Residue replacements in a nanobody against the Naegleria cyclin-dependent kinases regulatory subunit

The target is the cyclin-dependent kinases regulatory subunit from Naegleria.

Target sequence: MSEDISKEFNYSDKYYDDQNEYRHVTLPREFGNRVFKHFDGKLLAEEEWRGIGIEMSRGWVHYGYSPSEHHILLFYRKFSGNGVTPRVKQEQQYQKIIEERETL

Starting nanobody, numbered sequentially along the chain: QVQLVESGGGLVQAGGSLRLSCAVSGRTSSALITGWFRQAPGKEREFVATINWIEGETLYADSVKGRFTISRDTAKNMVFLQMNSLKIEDTALYYCAVARNLRSSNLRDPSSYNYWGQGTQVTVSS

Structure prediction before any mutation:
């Protein structure tokens, strides 16, 4: 009996650089390897990764597979929050602390 | 976008065999499910068979189980319907169709399919 395989997908927490947010989606190993073969190792467009059952909000872009673990798909999206990413905010807070110490 | 072209229809005597082909072109990686449907004059389009390109699973209408076999050639992007022991009631225009979503809730329903061919006529005579 074919159960809905997408219930077994694992979605990572988000992580950030200066401009983007990232996450990865881990498919069951055998299913993920079949996906990799079907798409011939190419990147999946949004309708394609939605078609295999990945569910995420809009704007995510598949940009790679994890090396040697092709059942793990790597995604990025422009940061959608106000202002700057959490990483940039943390860096700004650090610089303010340094500036305060130097004015004393 | 995916394009579909059927071939292999024709006139055949009851009890005979026929093999339909569906050539899939364009963005072929989007073709996750391929199915065959048929429509007789004055009737609704009805499900015949499907094949899943990722997992290889097949599904058949009860009326064709044991007589029809769906298969694929991934290198050539083709799907086939082998029809054996044909009956007069198998007479119809046969369509291939593609779905882009493995999670479709009802692969027997034509509304689950995004792209369609123009059809190939199969006529079974006594």
């Amino acid at each position: 009996m074919s159960e809905d395989i997408s219930k077994e997908f694992n979605y990572s927490d988000k992580y950030y650089d200066d401009q983007n947010e990232y996450r990865h989606v881990t498919l069951p190993r055998e299913f993920g390897n079949r996906v990799f073969k079907h798409f011939d190792g190419k990147l999946l467009a949004e309708e394609e990764w939605r078609g295999i059952g990945i569910e995420m909000s809009r704007g995510w872009v598949h940009y790679g597979y994890s090396p040697s673990e092709h059942h793990i798909l790597l995604f990025y999206r422009k940061f959608s929050g106000n202002g700057v990413t959490p990483r940039v905010k943390q860096e700004q807070q650090y610089q303010k602390i340094i500036e305060e110490r130097e004015t004393l | 976008q995916v394009q579909l072209v059927e071939s292999g229809g024709g006139l055949v005597q009851a009890g005979g065999s026929l093999r339909l082909s569906c050539a899939v072109s364009g963005r072929t990686s989007s073709a996750l499910i391929t199915g065959w449907f048929r429509q007789a004059p004055g009737k609704e389009r009805e499900f015949v068979a499907t094949i899943n390109w990722i997992e290889g699973e097949t599904l058949y209408a009860d009326s064709v189980k044991g007589r029809f076999t769906i298969s694929r050639d991934t290198a050539k992007n083709m799907v086939f319907l082998q029809m054996n022991s044909l009956k007069i009631e198998d007479t119809a225009l046969y369509y291939c169709a593609v779905a882009r979503n493995l999670r479709s809730s009802n692969l027997r329903d034509p509304s689950s399919y995004n792209y369609w061919g123009q059809g190939t006529q199969v006529t079974v005579s006594s």

All structures and binding effects here come from a computer model's assessment of the interface, and none has been measured.

The first trial makes the replacement E57M in the nanobody's CDR2, and it underperforms the starting design in silico. It exchanges a negative charge for a flexible hydrophobic side chain. The model cannot place the nanobody reliably on the target with either residue, so there are no contacts to explain the drop. The starting sequence remains the working design.

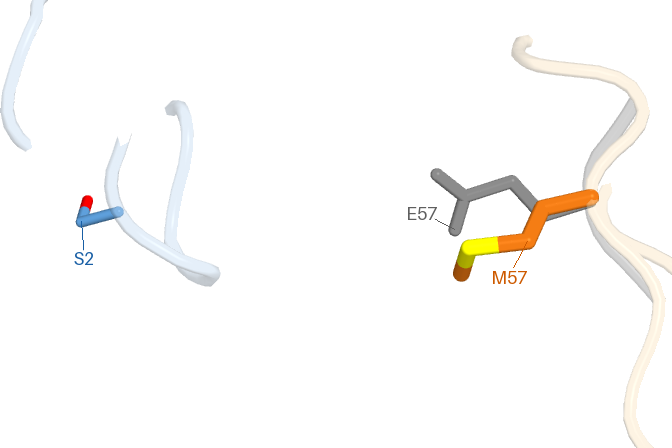
E57M near target Ser2, with the old side chain in gray, the new one in orange and target residues in blue. Throughout, dashed lines are the polar contacts of just the one model drawn; the text goes by what most predictions agree on, which may be fewer bonds.

E55D, also in CDR2, leaves predicted binding about the same. The replacement keeps the charge and shortens the side chain by one carbon. Glu55 has no dependable placement, while Asp55 just grazes target Arg34. An acid next to an arginine could form a salt bridge, but none appears here, and Glu55 stays.

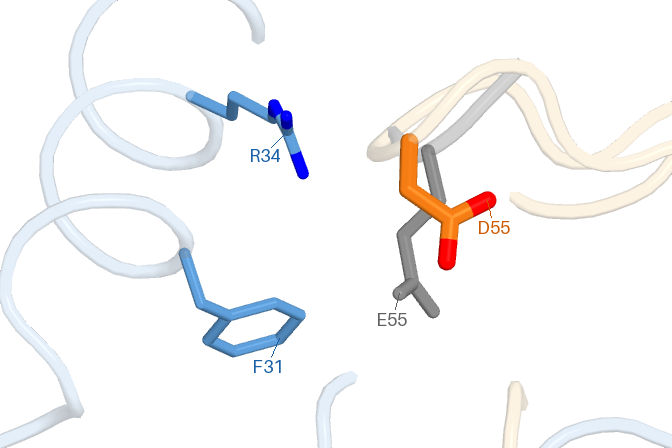
E55D with target Phe31 and Arg34.

Next come N101S and L102W together in CDR3, and the predicted effect is negative. One shrinks a polar side chain, and the other puts a large indole ring in place of leucine. The binding geometry is uncertain both before and after, so the loss cannot be traced to a contact or to either replacement. Neither is kept.

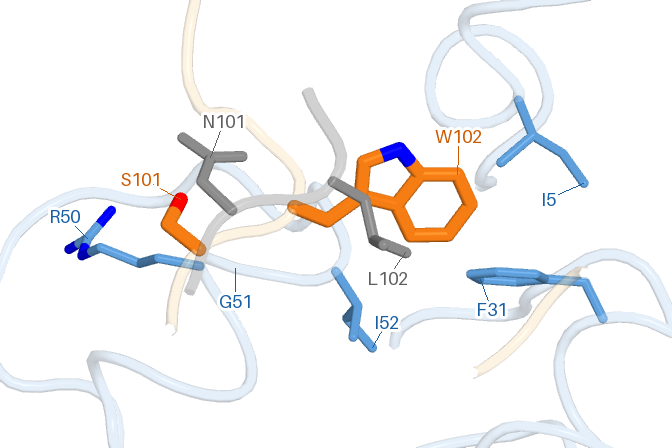
N101S and L102W with target Ile5, Phe31, Arg50, Gly51 and Ile52.

Pairing R27K in CDR1 with L102Y in CDR3 gives a design that is inferior by the score. Lysine keeps the positive charge but has fewer hydrogen-bond donors than arginine, and tyrosine is another aromatic at position 102. The model still finds no convincing arrangement of the two proteins, leaving the cause open and the working design as it was.

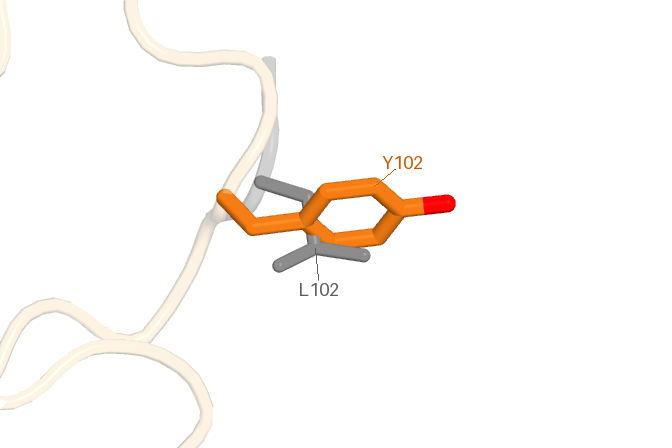
L102Y, with the earlier nanobody superimposed on the new pose and no target residue near enough to draw.

With R100P in CDR3, predicted binding is improved. Where Arg100 has no reliable position, Pro100 sits in light contact with target Glu47 and Gly51. Such a glancing contact seems too little to explain the gain. More plausibly, proline's ring restricts the backbone and helps CDR3 take a shape that fits the target. The Pro100 variant becomes the working design.

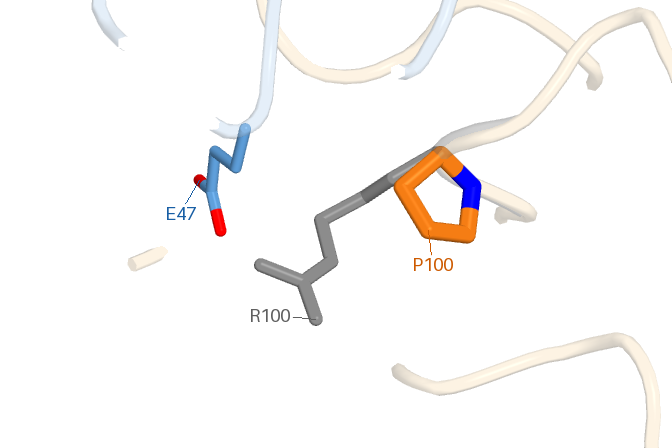
R100P with target Glu47.

The following trial combines A31V in CDR1 with N101S in CDR3, and it outperforms the working design in silico by a large margin. Ala31 only brushes target His38, whereas Val31 has a hydrogen bond to it involving the backbone. At position 101, asparagine rests against target Gly51, and the smaller serine makes only faint contact.

The surrounding interface shifts too. Nanobody Arg27 gains a salt bridge with target Glu47, and nanobody Leu32 moves from target Phe39 to His38. Nanobody Ser30 loses its hydrogen bond to target Glu48, and nanobody Ile54 loses contact with target Val35. This suggests that CDR1 settles into a better position against the target's helices. The credit cannot be divided between the two replacements, and both are carried forward.

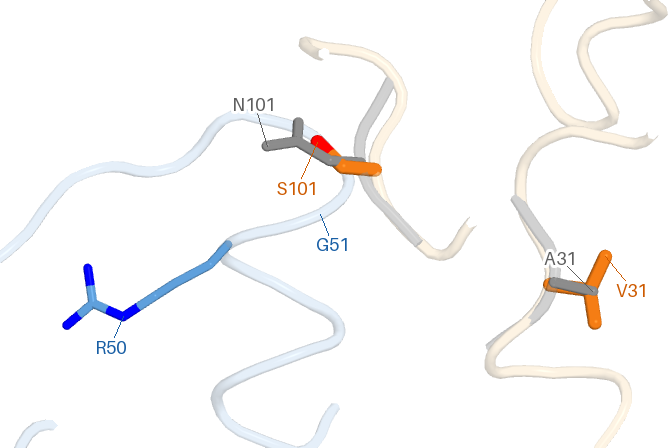
A31V and N101S with target Arg50 and Gly51.

V31I adds a single carbon at that CDR1 position, and predicted binding is sharply reduced. Ile31 keeps the same backbone hydrogen bond with target His38, so the contacts do not account for the result. One possibility is that the loop has room for valine but cannot take a longer branch without strain. Val31 is retained.

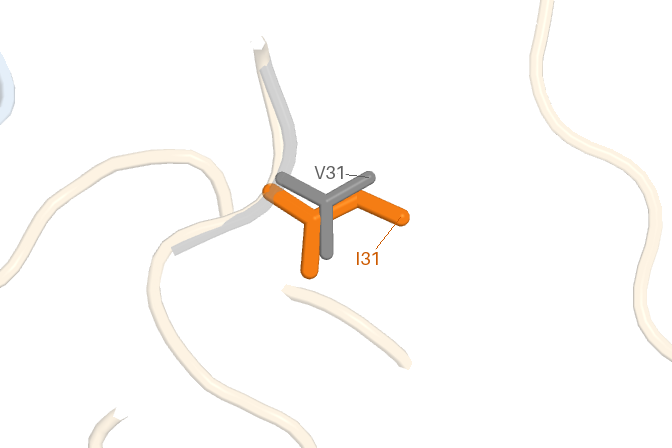
V31I, with no target residue near enough to draw.

For S29T in CDR1 together with L102Y in CDR3, the predicted effect is strongly negative. Thr29 does everything Ser29 does: it has the backbone hydrogen bond with target His38, lies against Phe39 and hydrogen-bonds to Glu48. Nanobody Ser30 even regains its bond to that glutamate. Tyr102, like Leu102, contacts the hydrophobic target residues Phe31 and Ile52, but the main-chain hydrogen bond between position 102 and target Gly51 disappears.

A reasonable inference is that the rigid ring holds CDR3 too far out for the two backbones to pair. That would fit the earlier declines with tryptophan and tyrosine here, although each of these trials includes a second replacement. The pair is dropped.

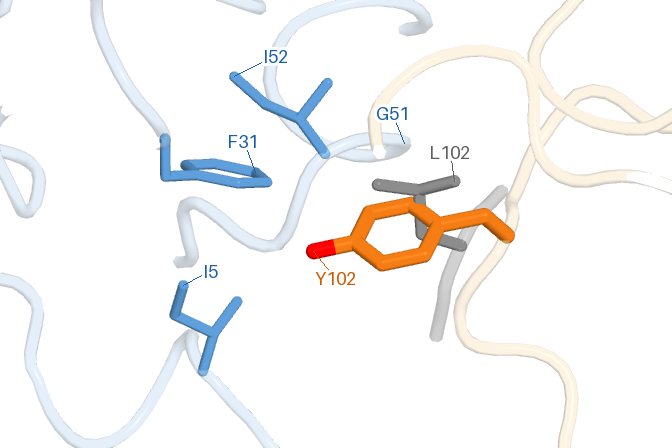
L102Y with target Ile5, Phe31, Gly51 and Ile52.

E57R and L59P, both in CDR2, together underperform in silico. Glu57 lightly touches target Met1, and Arg57 instead skims Ser2 and Glu3 without forming a salt bridge. Neither leucine nor proline at position 59 makes consistent contact with the target. Farther away, nanobody Arg27 loses its salt bridge to target Glu47. The charge reversal or the proline's backbone constraint may shift the whole pose, and the working design keeps its original residues.

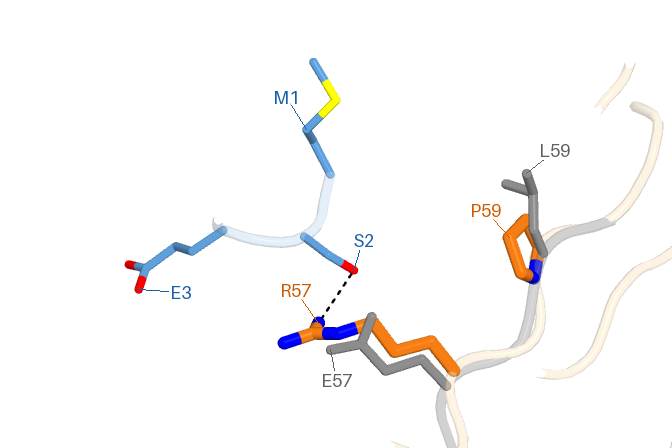
E57R and L59P with target Met1, Ser2 and Glu3.

A99G with S104P, both in CDR3, is superior by the score. Neither position has a persistent target contact before or after, so the effect is probably indirect. Glycine allows more backbone angles and proline fewer, which together could reshape the loop. Nanobody Arg103 leaves target Gly53 and gains a hydrogen bond to the backbone of target Glu3, while nanobody Ile54 recovers its contact with target Val35. Both replacements join the working design, with their separate contributions unknown.

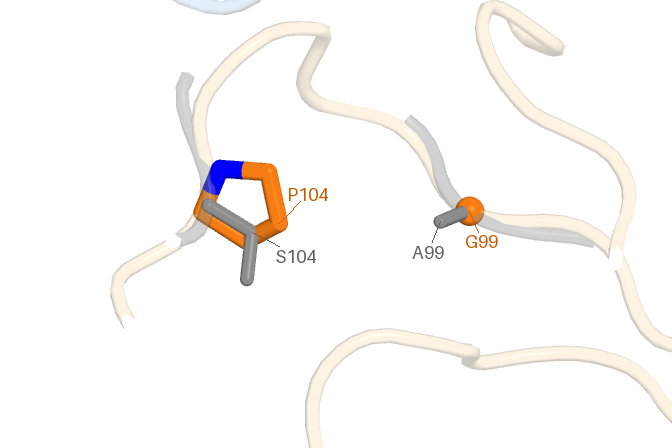
A99G and S104P, with no target residue near enough to draw.

Predicted binding falls steeply with T50A and I54Y in CDR2. Thr50 has only a marginal contact with target Met1. Ile54, however, nestles against target Phe31, Val35 and His38 and has a backbone hydrogen bond with Arg34. After the replacements, the model can no longer dock the nanobody with confidence. The likelier cause is that tyrosine is too long and flat for a spot that suits a branched aliphatic side chain, though Thr50 might also support the loop. Both are discarded.

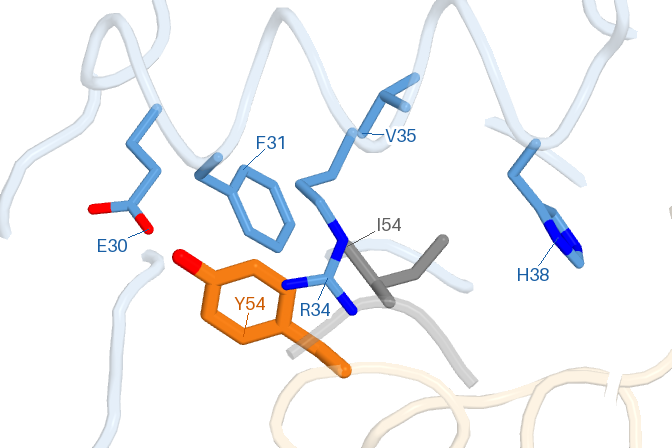
I54Y with target Glu30, Phe31, Arg34, Val35 and His38.

The combination of S29G in CDR1 and S101D in CDR3 is far inferior by the score. Ser29's hydrogen bonds with target His38 and Glu48 and its packing against Phe39 all fade to weak contacts with glycine. Asp101 grazes target Arg50 as well as the Gly51 that serine touches, but forms no salt bridge. It also brings a negative charge toward the helix carrying target Glu47 and Glu48, which could be unfavorable. This trial alone cannot separate the two effects, and neither replacement is adopted.

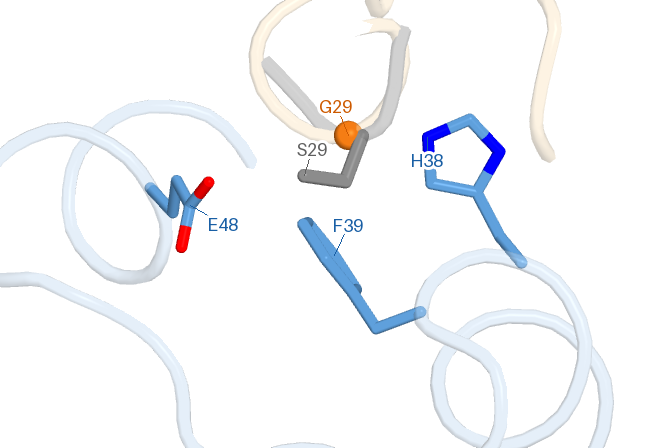
S29G with target His38, Phe39 and Glu48.

S29G then appears alongside L107V in CDR3, and predicted binding is essentially unchanged. This time Gly29 keeps the backbone hydrogen bond with target His38, while giving up the Phe39 and Glu48 contacts. The shorter Val107 no longer reaches target Met1 as leucine does, and nanobody Glu57 gains a hydrogen bond to target Ser2. Glycine can thus be tolerated at position 29, which points to Asp101, alone or combined with it, as the problem in the previous trial. The working design stays the same.

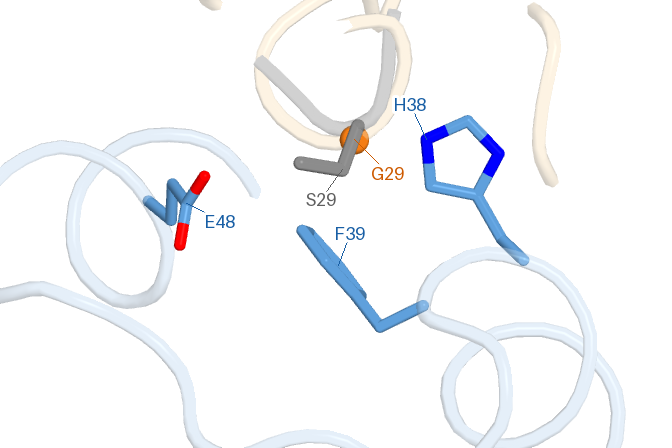
S29G, from the variant that also carries L107V, with target His38, Phe39 and Glu48.

On its own, E57D in CDR2 has a neutral predicted effect. Glu57 lies against target Met1, while the shorter Asp57 hydrogen-bonds to Ser2. The two contacts at the target's N-terminus appear to be a roughly even exchange, with the negative charge preserved. Glu57 is kept.

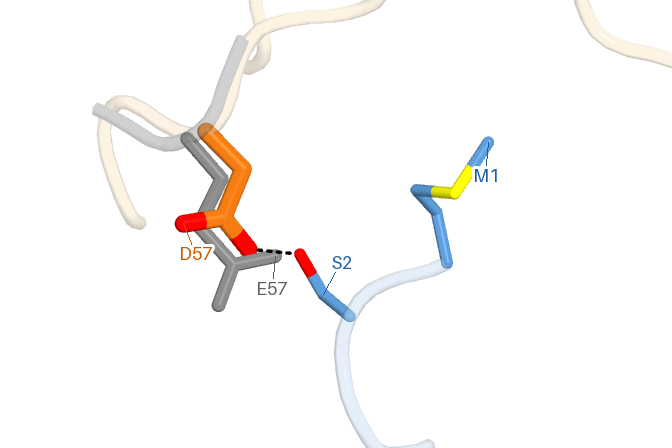
E57D with target Met1 and Ser2.

S29N in CDR1 performs about as well in silico as the working design. Asn29 preserves the backbone hydrogen bond with target His38 and the contact with Phe39. It loses the hydrogen bond to target Glu48, but neighboring Ser30 picks one up, which may compensate. Nanobody Ile54 also loses its backbone hydrogen bond with target Arg34, at no evident net cost. Ser29 remains.

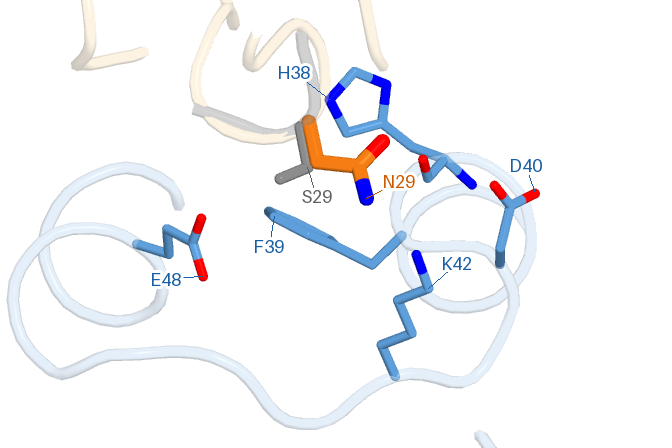
S29N with target His38, Phe39, Asp40, Lys42 and Glu48.

N106G in CDR3 makes no clear difference to predicted binding. Neither residue engages the target consistently, but other contacts rearrange. Nanobody Leu59 comes to rest on target Met1, and nanobody Pro104 on target Asp4. Meanwhile, nanobody Ser29 loses its bond to target Glu48, and nanobody Arg103 loses its hydrogen bond to target Glu3 and its contact with Asp4. The gains and losses seem to cancel, and the replacement is not taken up.

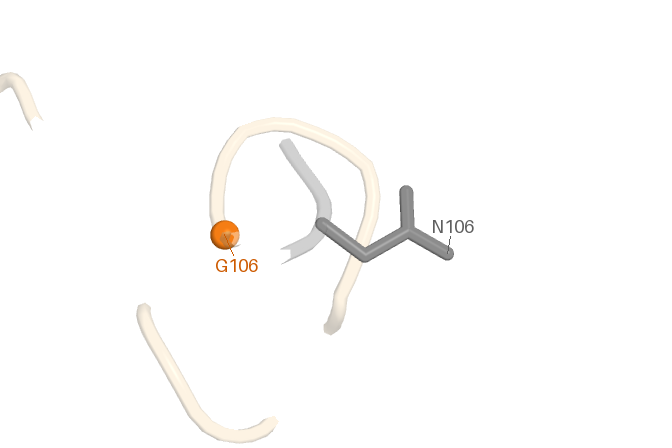
N106G, with no target residue near enough to draw.

The best design overall carries A31V, A99G, R100P, N101S and S104P. It is far superior to the starting nanobody by the score, and its interface is modelled with confidence.

Final sequence: QVQLVESGGGLVQAGGSLRLSCAVSGRTSSVLITGWFRQAPGKEREFVATINWIEGETLYADSVKGRFTISRDTAKNMVFLQMNSLKIEDTALYYCAVGPSLRPSNLRDPSSYNYWGQGTQVTVSS

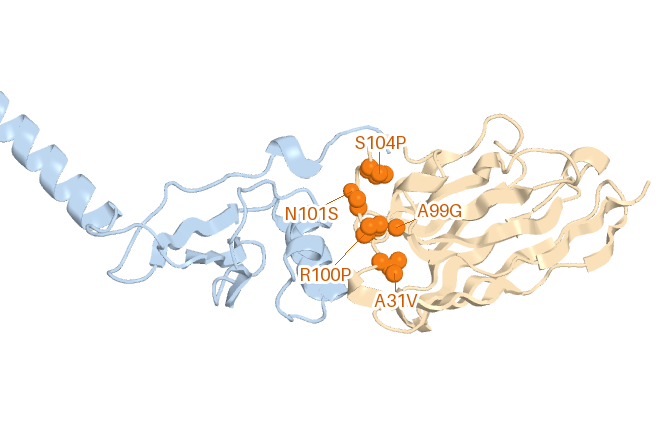
The whole final complex, with the target in pale blue, the nanobody in pale orange and the side chains that differ from the start as orange spheres.

For this target, the predictions favor aliphatic side chains against the helical surface formed by its Phe31, Val35, His38 and Ile52. Nanobody Ile54 and Leu102 supply them, along with backbone hydrogen bonds to target Arg34 and Gly51 respectively, and are supported by Leu32, Trp53 and Glu55. In CDR1, the favored arrangement has valine at position 31, backbone hydrogen bonds from positions 29 and 31 to target His38, and Arg27 forming salt bridges with target Glu47 and Glu48.

CDR3 does best in the model with Gly99, Pro100, Ser101 and Pro104, which probably matter through loop shape and place Arg103 against the target's N-terminus. The contacts around target Met1 look more interchangeable, and the nanobody tolerates aspartate at 57, asparagine at 29 and glycine at 106. The predictions argue most directly against isoleucine at 31. They also disfavor aromatics at 54 or 102, aspartate at 101 and loss of the acid at 57, though that evidence comes from paired replacements or uncertain poses.